The target is a bacterial tRNA-specific adenosine deaminase.

Target sequence: MNKVKDDIYWMYKAIEQAHKAQEIGEIPVGAVLVVDNKIIAKGWNHSIIDNDPTAHAEIMALRKGGKHLQNYRLLDATLYITLEPCVMCAGAIVHSRVKRVVYGASDLKTGAAGSFIDILQHPGMNHKVEITSGVLGEECSQLLSQFFKMRRAEKKQLKKQKNSPVLVSTEQATKE

Starting minibinder sequence: SLEELIRQLRKLLEEPKIEIIIDENEVFYAENYMENGGPKELYENAKEDLEWFRSRYKQVYKELQEALQ

Predicted complex (target, then binder):
């Protein structure tokens, strides 16, 4: 008999997806969609690599979940996300009819699950989504901190490679 | 040759454009993180790096214009 996993367990699975985003140079946001104690879809940020402004972790997971279930209505699903969803993703979450959203880190500026605005439970919406916030919040926040530190180091190396070559290459080209 | 110089300068312009796009996105998220209590230094560093690459692009573009004259 399988034990029902808790929200912490599933949030660690969403964090694994955030690491995949970081591996391809994307903002480290990850998501998993869970039905009946099983992951049915995973998503991580693809906006830069896909040239797609809508390719957030949540949208990727919802699209894959719909294909898996062959139904755009994800009625018994819980969506785990490492960062509070923005207005765009909150709208998609409502359309998907997911039962519940669990998120890690808050986003006071753009978060649409209670910080900047609450789209998921707004009384005018035709479906209301249960919300649990702050699950592994510090760990999810650390994903962002670690990413920015890593990118700073990468950009320092990139600047070293490019700082000299324009002037030197120009002089060498004119000598040829 | 001048033709080789112009080709090299055009190639160099492509790399900063791509990095500028990436860095603009990072500045947006670093600002959000700062407003959530994250370190201001991470935002300031991202802005500094963005301005460095913008300046690099402008310099290479200026050199290309001079070479085409």
């Amino acid at each position: 008999m399988n034990k029902v996993k808790d929200d912490i367990y599933w949030m660690y699975k969403a964090i694994e997806q955030a690491h995949k985003a970081q591996e391809i140079g994307e903002i480290p946001v990850g998501a998993v969609l869970v039905v009946d104690n099983k992951i049915i879809a995973k998503g991580w940020n693809h906006s830069i690599i896909d040239n797609d402004p809508t390719a957030h972790a949540e949208i990727m997971a919802l699209r894959k979940g719909g294909k898996h279930l062959q139904n755009y209505r994800l009625l018994d699903a819980t969506l785990y996300i490492t960062l509070e969803p923005c207005v765009m993703c909150a709208g998609a979450i409502v359309h998907s009819r997911v039962k519940r959203v669990v998120y890690g880190a808050s986003d006071l500026k753009t978060g649409a699950a209670g910080s900047f605005i609450d789209i998921l439970q707004h009384p005018g919406m035709n479906h209301k989504v249960e919300i649990t916030s702050g699950v592994l919040g510090e760990e999810c926040s650390q994903l962002l901190s670690q990413f920015f530190k890593m990118r700073r180091a990468e950009k320092k190396q990139l600047k070293k490679q490019k700082n000299s070559p324009v002037l030197v290459s120009t002089e060498q080209a004119t000598k040829e | 040759s001048l033709e080789e110089l112009i080709r090299q300068l055009r190639k160099l312009l492509e790399e900063p454009k791509i990095e500028i796009i990436i860095d603009e996105n990072e500045v947006f998220y670093a600002e959000n993180y700062m407003e959530n209590g994250g370190p201001k230094e991470l935002y300031e560093n991202a802005k500094e790096d963005l301005e460095w690459f913008r300046s690099r692009y402008k310099q290479v573009y200026k050199e290309l214009q001079e070479a085409l004259q």

All structures and effects on binding are computed by a model rather than measured.

The first variant, I22W, is more likely to bind than the starting design, by the model. Isoleucine at this position in the binder's first helix touches only target I48. Tryptophan keeps that contact and extends to target G25, E26 and I49, suggesting that a larger side chain helps by spanning both a loop and a helix of the target. The mutation is carried forward.

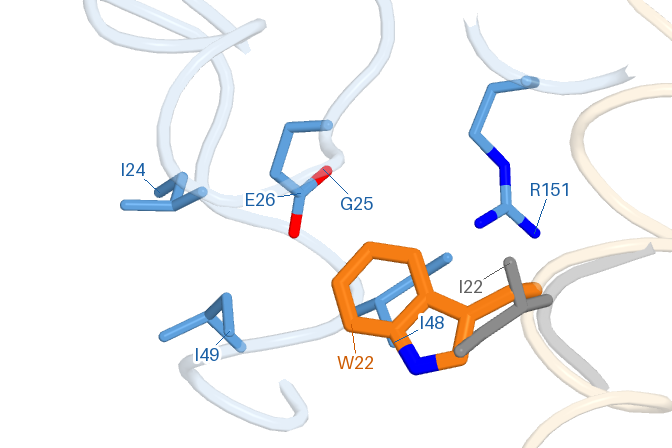
I22W is shown with the old side chain in gray, the new one in orange and target residues, including G25, E26, I48 and I49, in blue. Here and below, any dashes link polar atoms that lie close in one sampled model; only those that persist from model to model count as bonds in the text.

W22D, at the same position, makes binding far less likely in the model than for the best design so far. The binder can no longer be placed reliably on the target. Aspartate is probably too short to cover the same surface, and it would bring a negative charge near target E26. W22 stays.

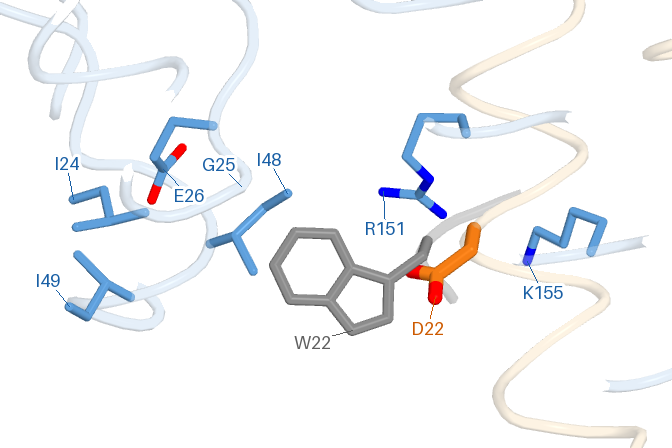
W22D is shown near target G25, E26, I48 and I49.

With L2R/N36S, the predicted likelihood of binding rises. Binder position 2 has no stable target contact before or after. At the far end of the first helix, N36 hydrogen bonds to the backbone of target S106 and L108, whereas serine holds only L108. Meanwhile, binder N32 gains hydrogen bonds to target D107 and T110. The smaller residue may let the helix settle against this loop, although neither mutation is tested alone. Both are kept.

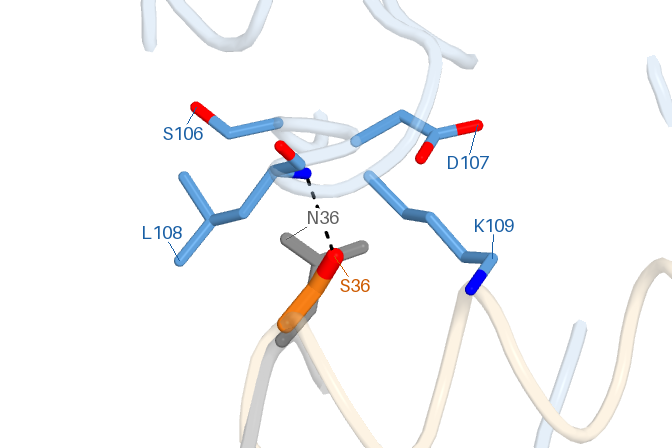
N36S is shown beside target S106, D107, L108 and K109.

The E26D/N45M variant is much less likely to bind, by the model, and its placement is uncertain. In the best design so far, binder E26 lies against target F147 and forms salt bridges with R151 and K155, while binder N45, in the second helix, hydrogen bonds to target R152. Aspartate keeps the charge with less reach, and methionine lacks the hydrogen-bonding amide. Either change could be responsible, and neither is kept.

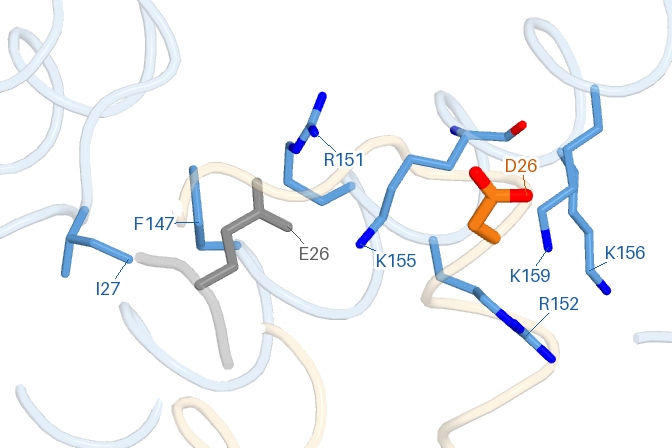
E26D is overlaid on the earlier design's pose, near target F147, R151 and K155.

E48L lowers the modelled likelihood of binding. Glutamate in the second helix pairs with target R152, whereas leucine finds no lasting partner, and the hydrogen bond from binder N45 to the same arginine also disappears. Losing these polar interactions plausibly explains the decline, and E48 is retained.

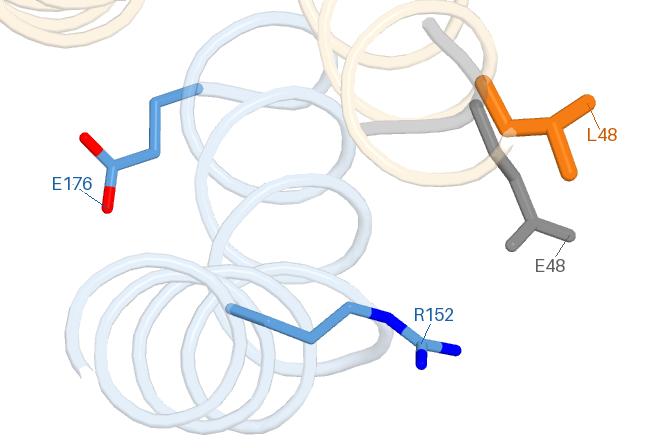
E48L is shown with target R152 and E176.

For E26K, the model finds binding far less likely. Lysine touches target F148 but gives up the glutamate's contact with F147 and its salt bridges to R151 and K155. The bridges from binder D23 to target R151 and from binder D49 to target K155 go too. A positive charge appears to disrupt the whole arrangement around this basic patch, and the mutation is dropped.

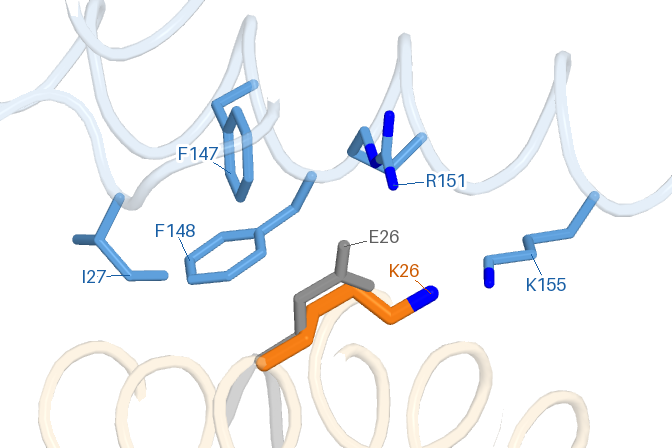
E26K is shown with target F147, F148, R151 and K155.

E31K/Y33Q leaves the design much less likely to bind, by the model, with no dependable bound arrangement. Beforehand, binder E31 forms a salt bridge with target K109. Binder Y33 rests on target S141, L144, S145 and F148, hydrogen bonding to S145 and the S141 backbone. Lysine would face a like charge, and glutamine lacks the broad aromatic surface. Their effects cannot be separated, and both are discarded.

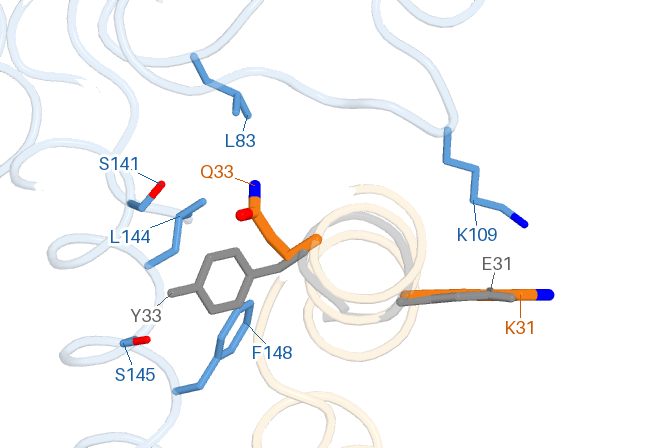
E31K/Y33Q is overlaid on the earlier design's pose, with target K109, S141, L144, S145 and F148.

The model rates P16L as more likely to bind than the best design so far. Proline makes no persistent target contact, while leucine lies against target K162. Binder L12 also comes to touch K162, and binder I21 and W52 reach target I48 and N163, respectively. Leucine can pack along the hydrocarbon part of a lysine, and replacing proline may also make the first helix more regular by restoring a backbone hydrogen bond. L16 is carried forward.

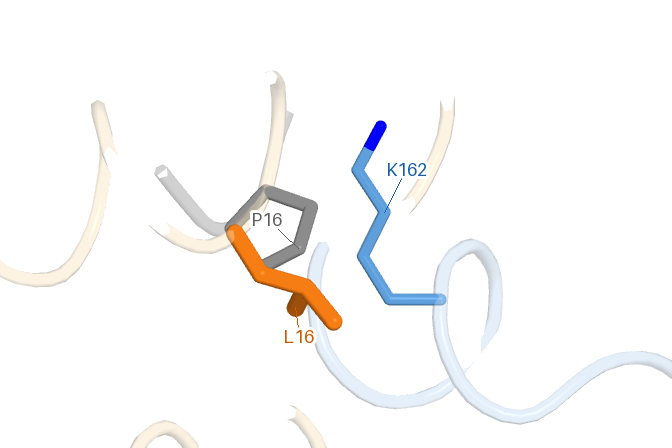
P16L is shown next to target K162.

L9V leaves the predicted likelihood of binding about the same. Leucine, early in the first helix, contacts target V166, and valine contacts both V166 and L167. Either aliphatic side chain seems adequate for this nonpolar surface, and L9 remains.

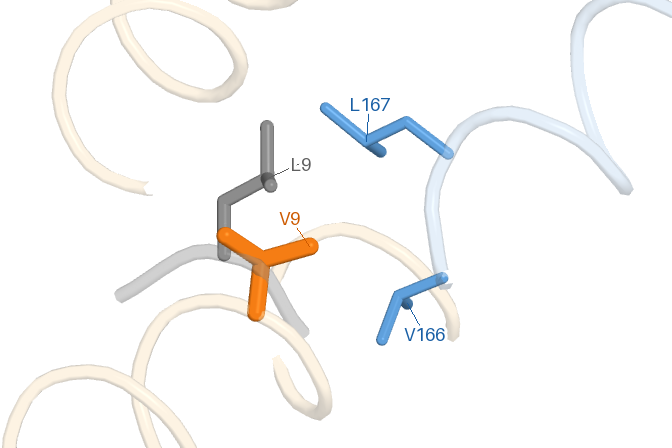
L9V is shown with target V166 and L167.

After L42W, binding is far less likely according to the model. Leucine in the second helix fits against target S145, F148 and K149, and tryptophan loses K149. Contacts change on the binder's first helix too: W22 leaves target I49 and meets F147 and F148, while D23 loses its salt bridge to target R151. The bulky ring probably shifts how the whole binder sits. L42 is retained.

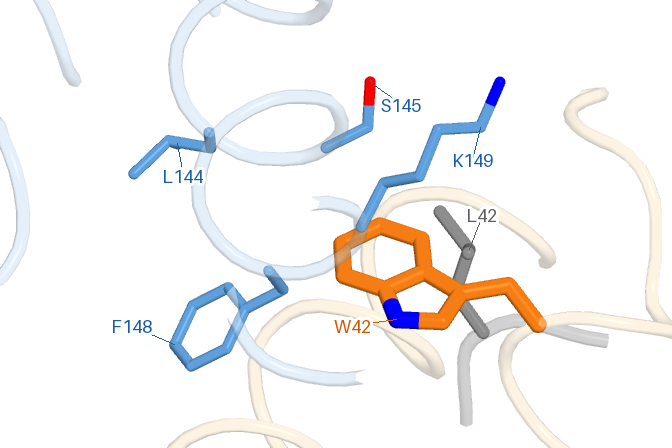
L42W is shown with target L144, S145, F148 and K149.

The L5V variant is, by the model, about as likely to bind as the best design so far. Leucine near the binder's N terminus only grazes target V166, and valine rests on target T170. This peripheral contact appears to matter little, and the mutation is not adopted.

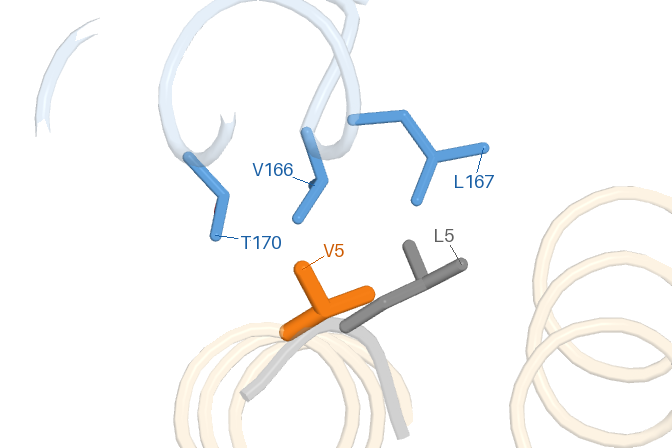
L5V is shown near target V166, L167 and T170.

N45Y/F53W, both in the second helix, makes the design less likely to bind in the model. Tyrosine still touches target R152, and tryptophan adds target K162 to the phenylalanine's contacts with K155, L158 and K159. However, binder E19 loses its salt bridge to target R151, and binder S36 and L42 lose packing against target L108 and K149, respectively. The added bulk may disturb the fit elsewhere, though the cost cannot be assigned to either mutation. The pair is set aside.

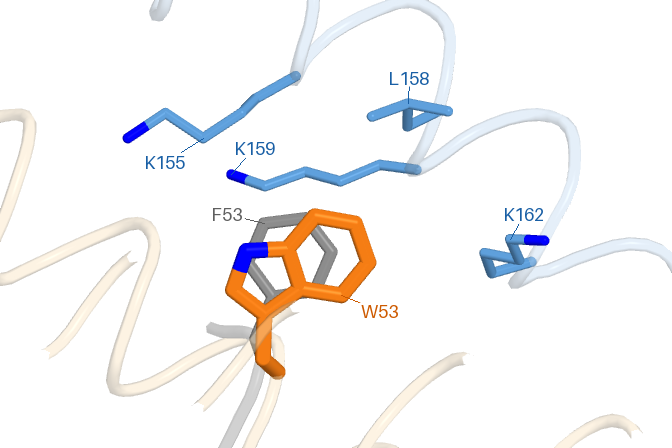
F53W is shown with target K155, L158, K159 and K162.

With E19D/D49K, the modelled likelihood of binding falls steeply. The shorter acid at binder position 19 pairs with target K162 instead of R151. In the second helix, D49 bridges to target K155 and K159, whereas lysine forms neither bridge and sits near the like charge of target R151. Binder E15, D23 and E26 lose salt bridges as well. Charge reversal is a plausible cause, but E19D may contribute, and neither mutation is kept.

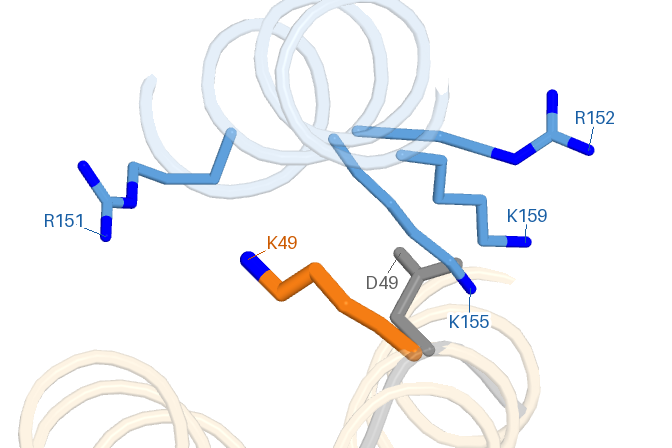
D49K is shown with target R151, R152, K155 and K159.

I21A makes no appreciable difference to how likely the model finds binding. Isoleucine in the first helix leans on target I48, which alanine scarcely reaches. That contact seems dispensable, perhaps because binder W22 and N25 also cover I48. The design keeps I21.

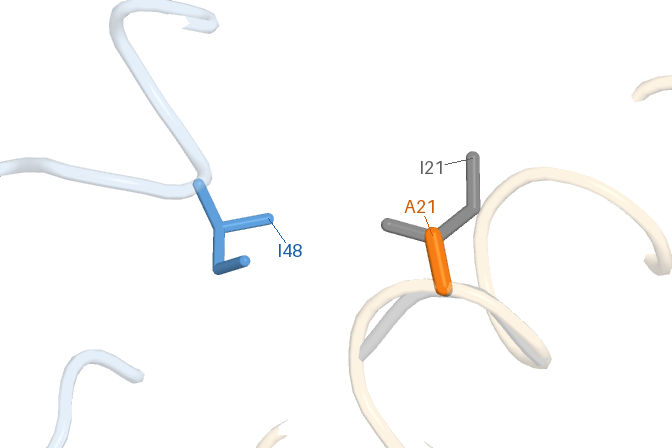
I21A is shown beside target I48.

A30L is far less likely to bind, by the model. Both alanine and leucine in the first helix contact target F148. With leucine, however, binder E26 moves from target F147 to F148, binder E31 loses its salt bridge to target K109, and binder I21 leaves target I48. A small side chain here probably allows a close approach that leucine obstructs. A30 stays.

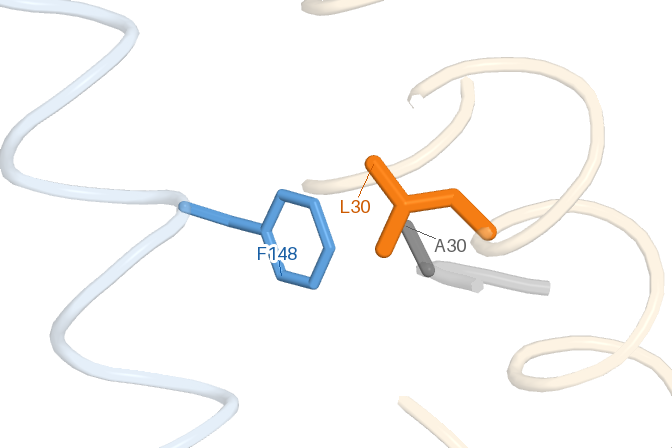
A30L is shown against target F148.

For Q8E, the predicted chance of binding is essentially unchanged. Glutamine and glutamate, early in the first helix, both touch target V166. They are similar in shape, and the new charge forms no salt bridge with the target, which may explain the indifference. Q8 is retained.

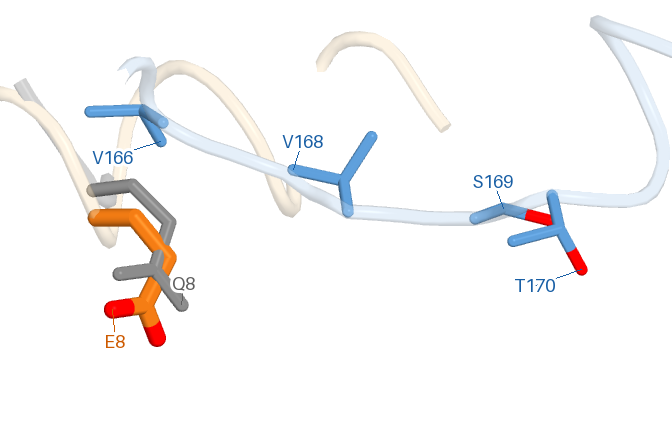
Q8E is shown with target V166, V168, S169 and T170.

The model finds W22R about as likely to bind as the best design so far. Arginine keeps the contacts with target G25 and I48, gives up target E26 and I49, and lies against target R151 despite their like charges. Taken with isoleucine and aspartate at this position, the result suggests that reach matters more than aromatic character. W22 remains.

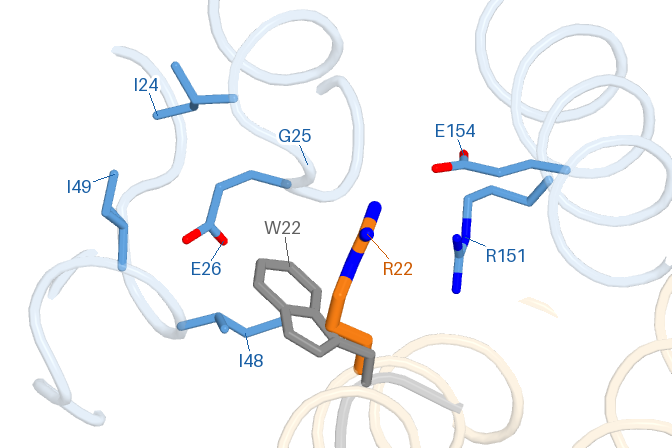
W22R is shown with target G25, E26, I48, I49 and R151.

The best design overall carries L2R/P16L/I22W/N36S. By the model, it is far more likely to bind than the starting design, and its interface is predicted with confidence.

Final sequence: SREELIRQLRKLLEELKIEIIWDENEVFYAENYMESGGPKELYENAKEDLEWFRSRYKQVYKELQEALQ

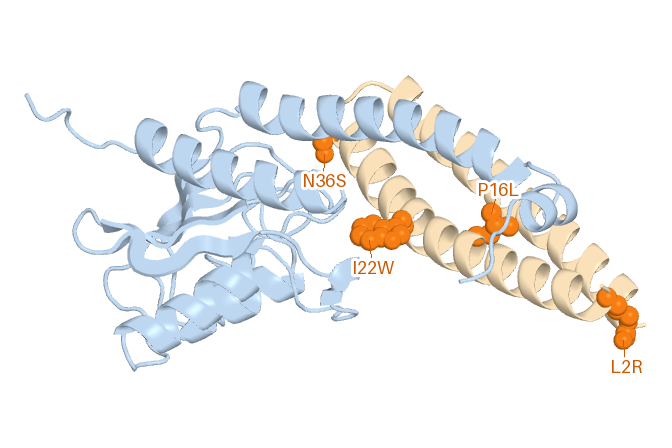
The whole final complex is shown with the target in pale blue, the binder in pale orange and the side chains of L2R/P16L/I22W/N36S as orange spheres.

The predictions favor a binder that presents acidic side chains to the target's basic helix. Binder E19, D23, E26 and D49 meet target R151, K155 and K159, with the clearest evidence for E26, and glutamate is preferred to leucine at position 48. Around target F148, they favor a small residue at binder position 30 and a medium aliphatic one at 42. Binder Y33 lies on the same surface and E31 pairs with target K109, though these are tested only together. A long or large side chain suits position 22, and leucine is preferred to proline at 16. Serine at 36, against the target's L108 loop, is favored in combination with R2.

Binder positions 5, 8, 9 and 21 tolerate the substitutions tried. The changes to avoid, by the model, are a positive charge at 26 and probably at 49, aspartate at 22, and extra bulk at 30 or 42, along with the pairs E26D/N45M, E31K/Y33Q and N45Y/F53W.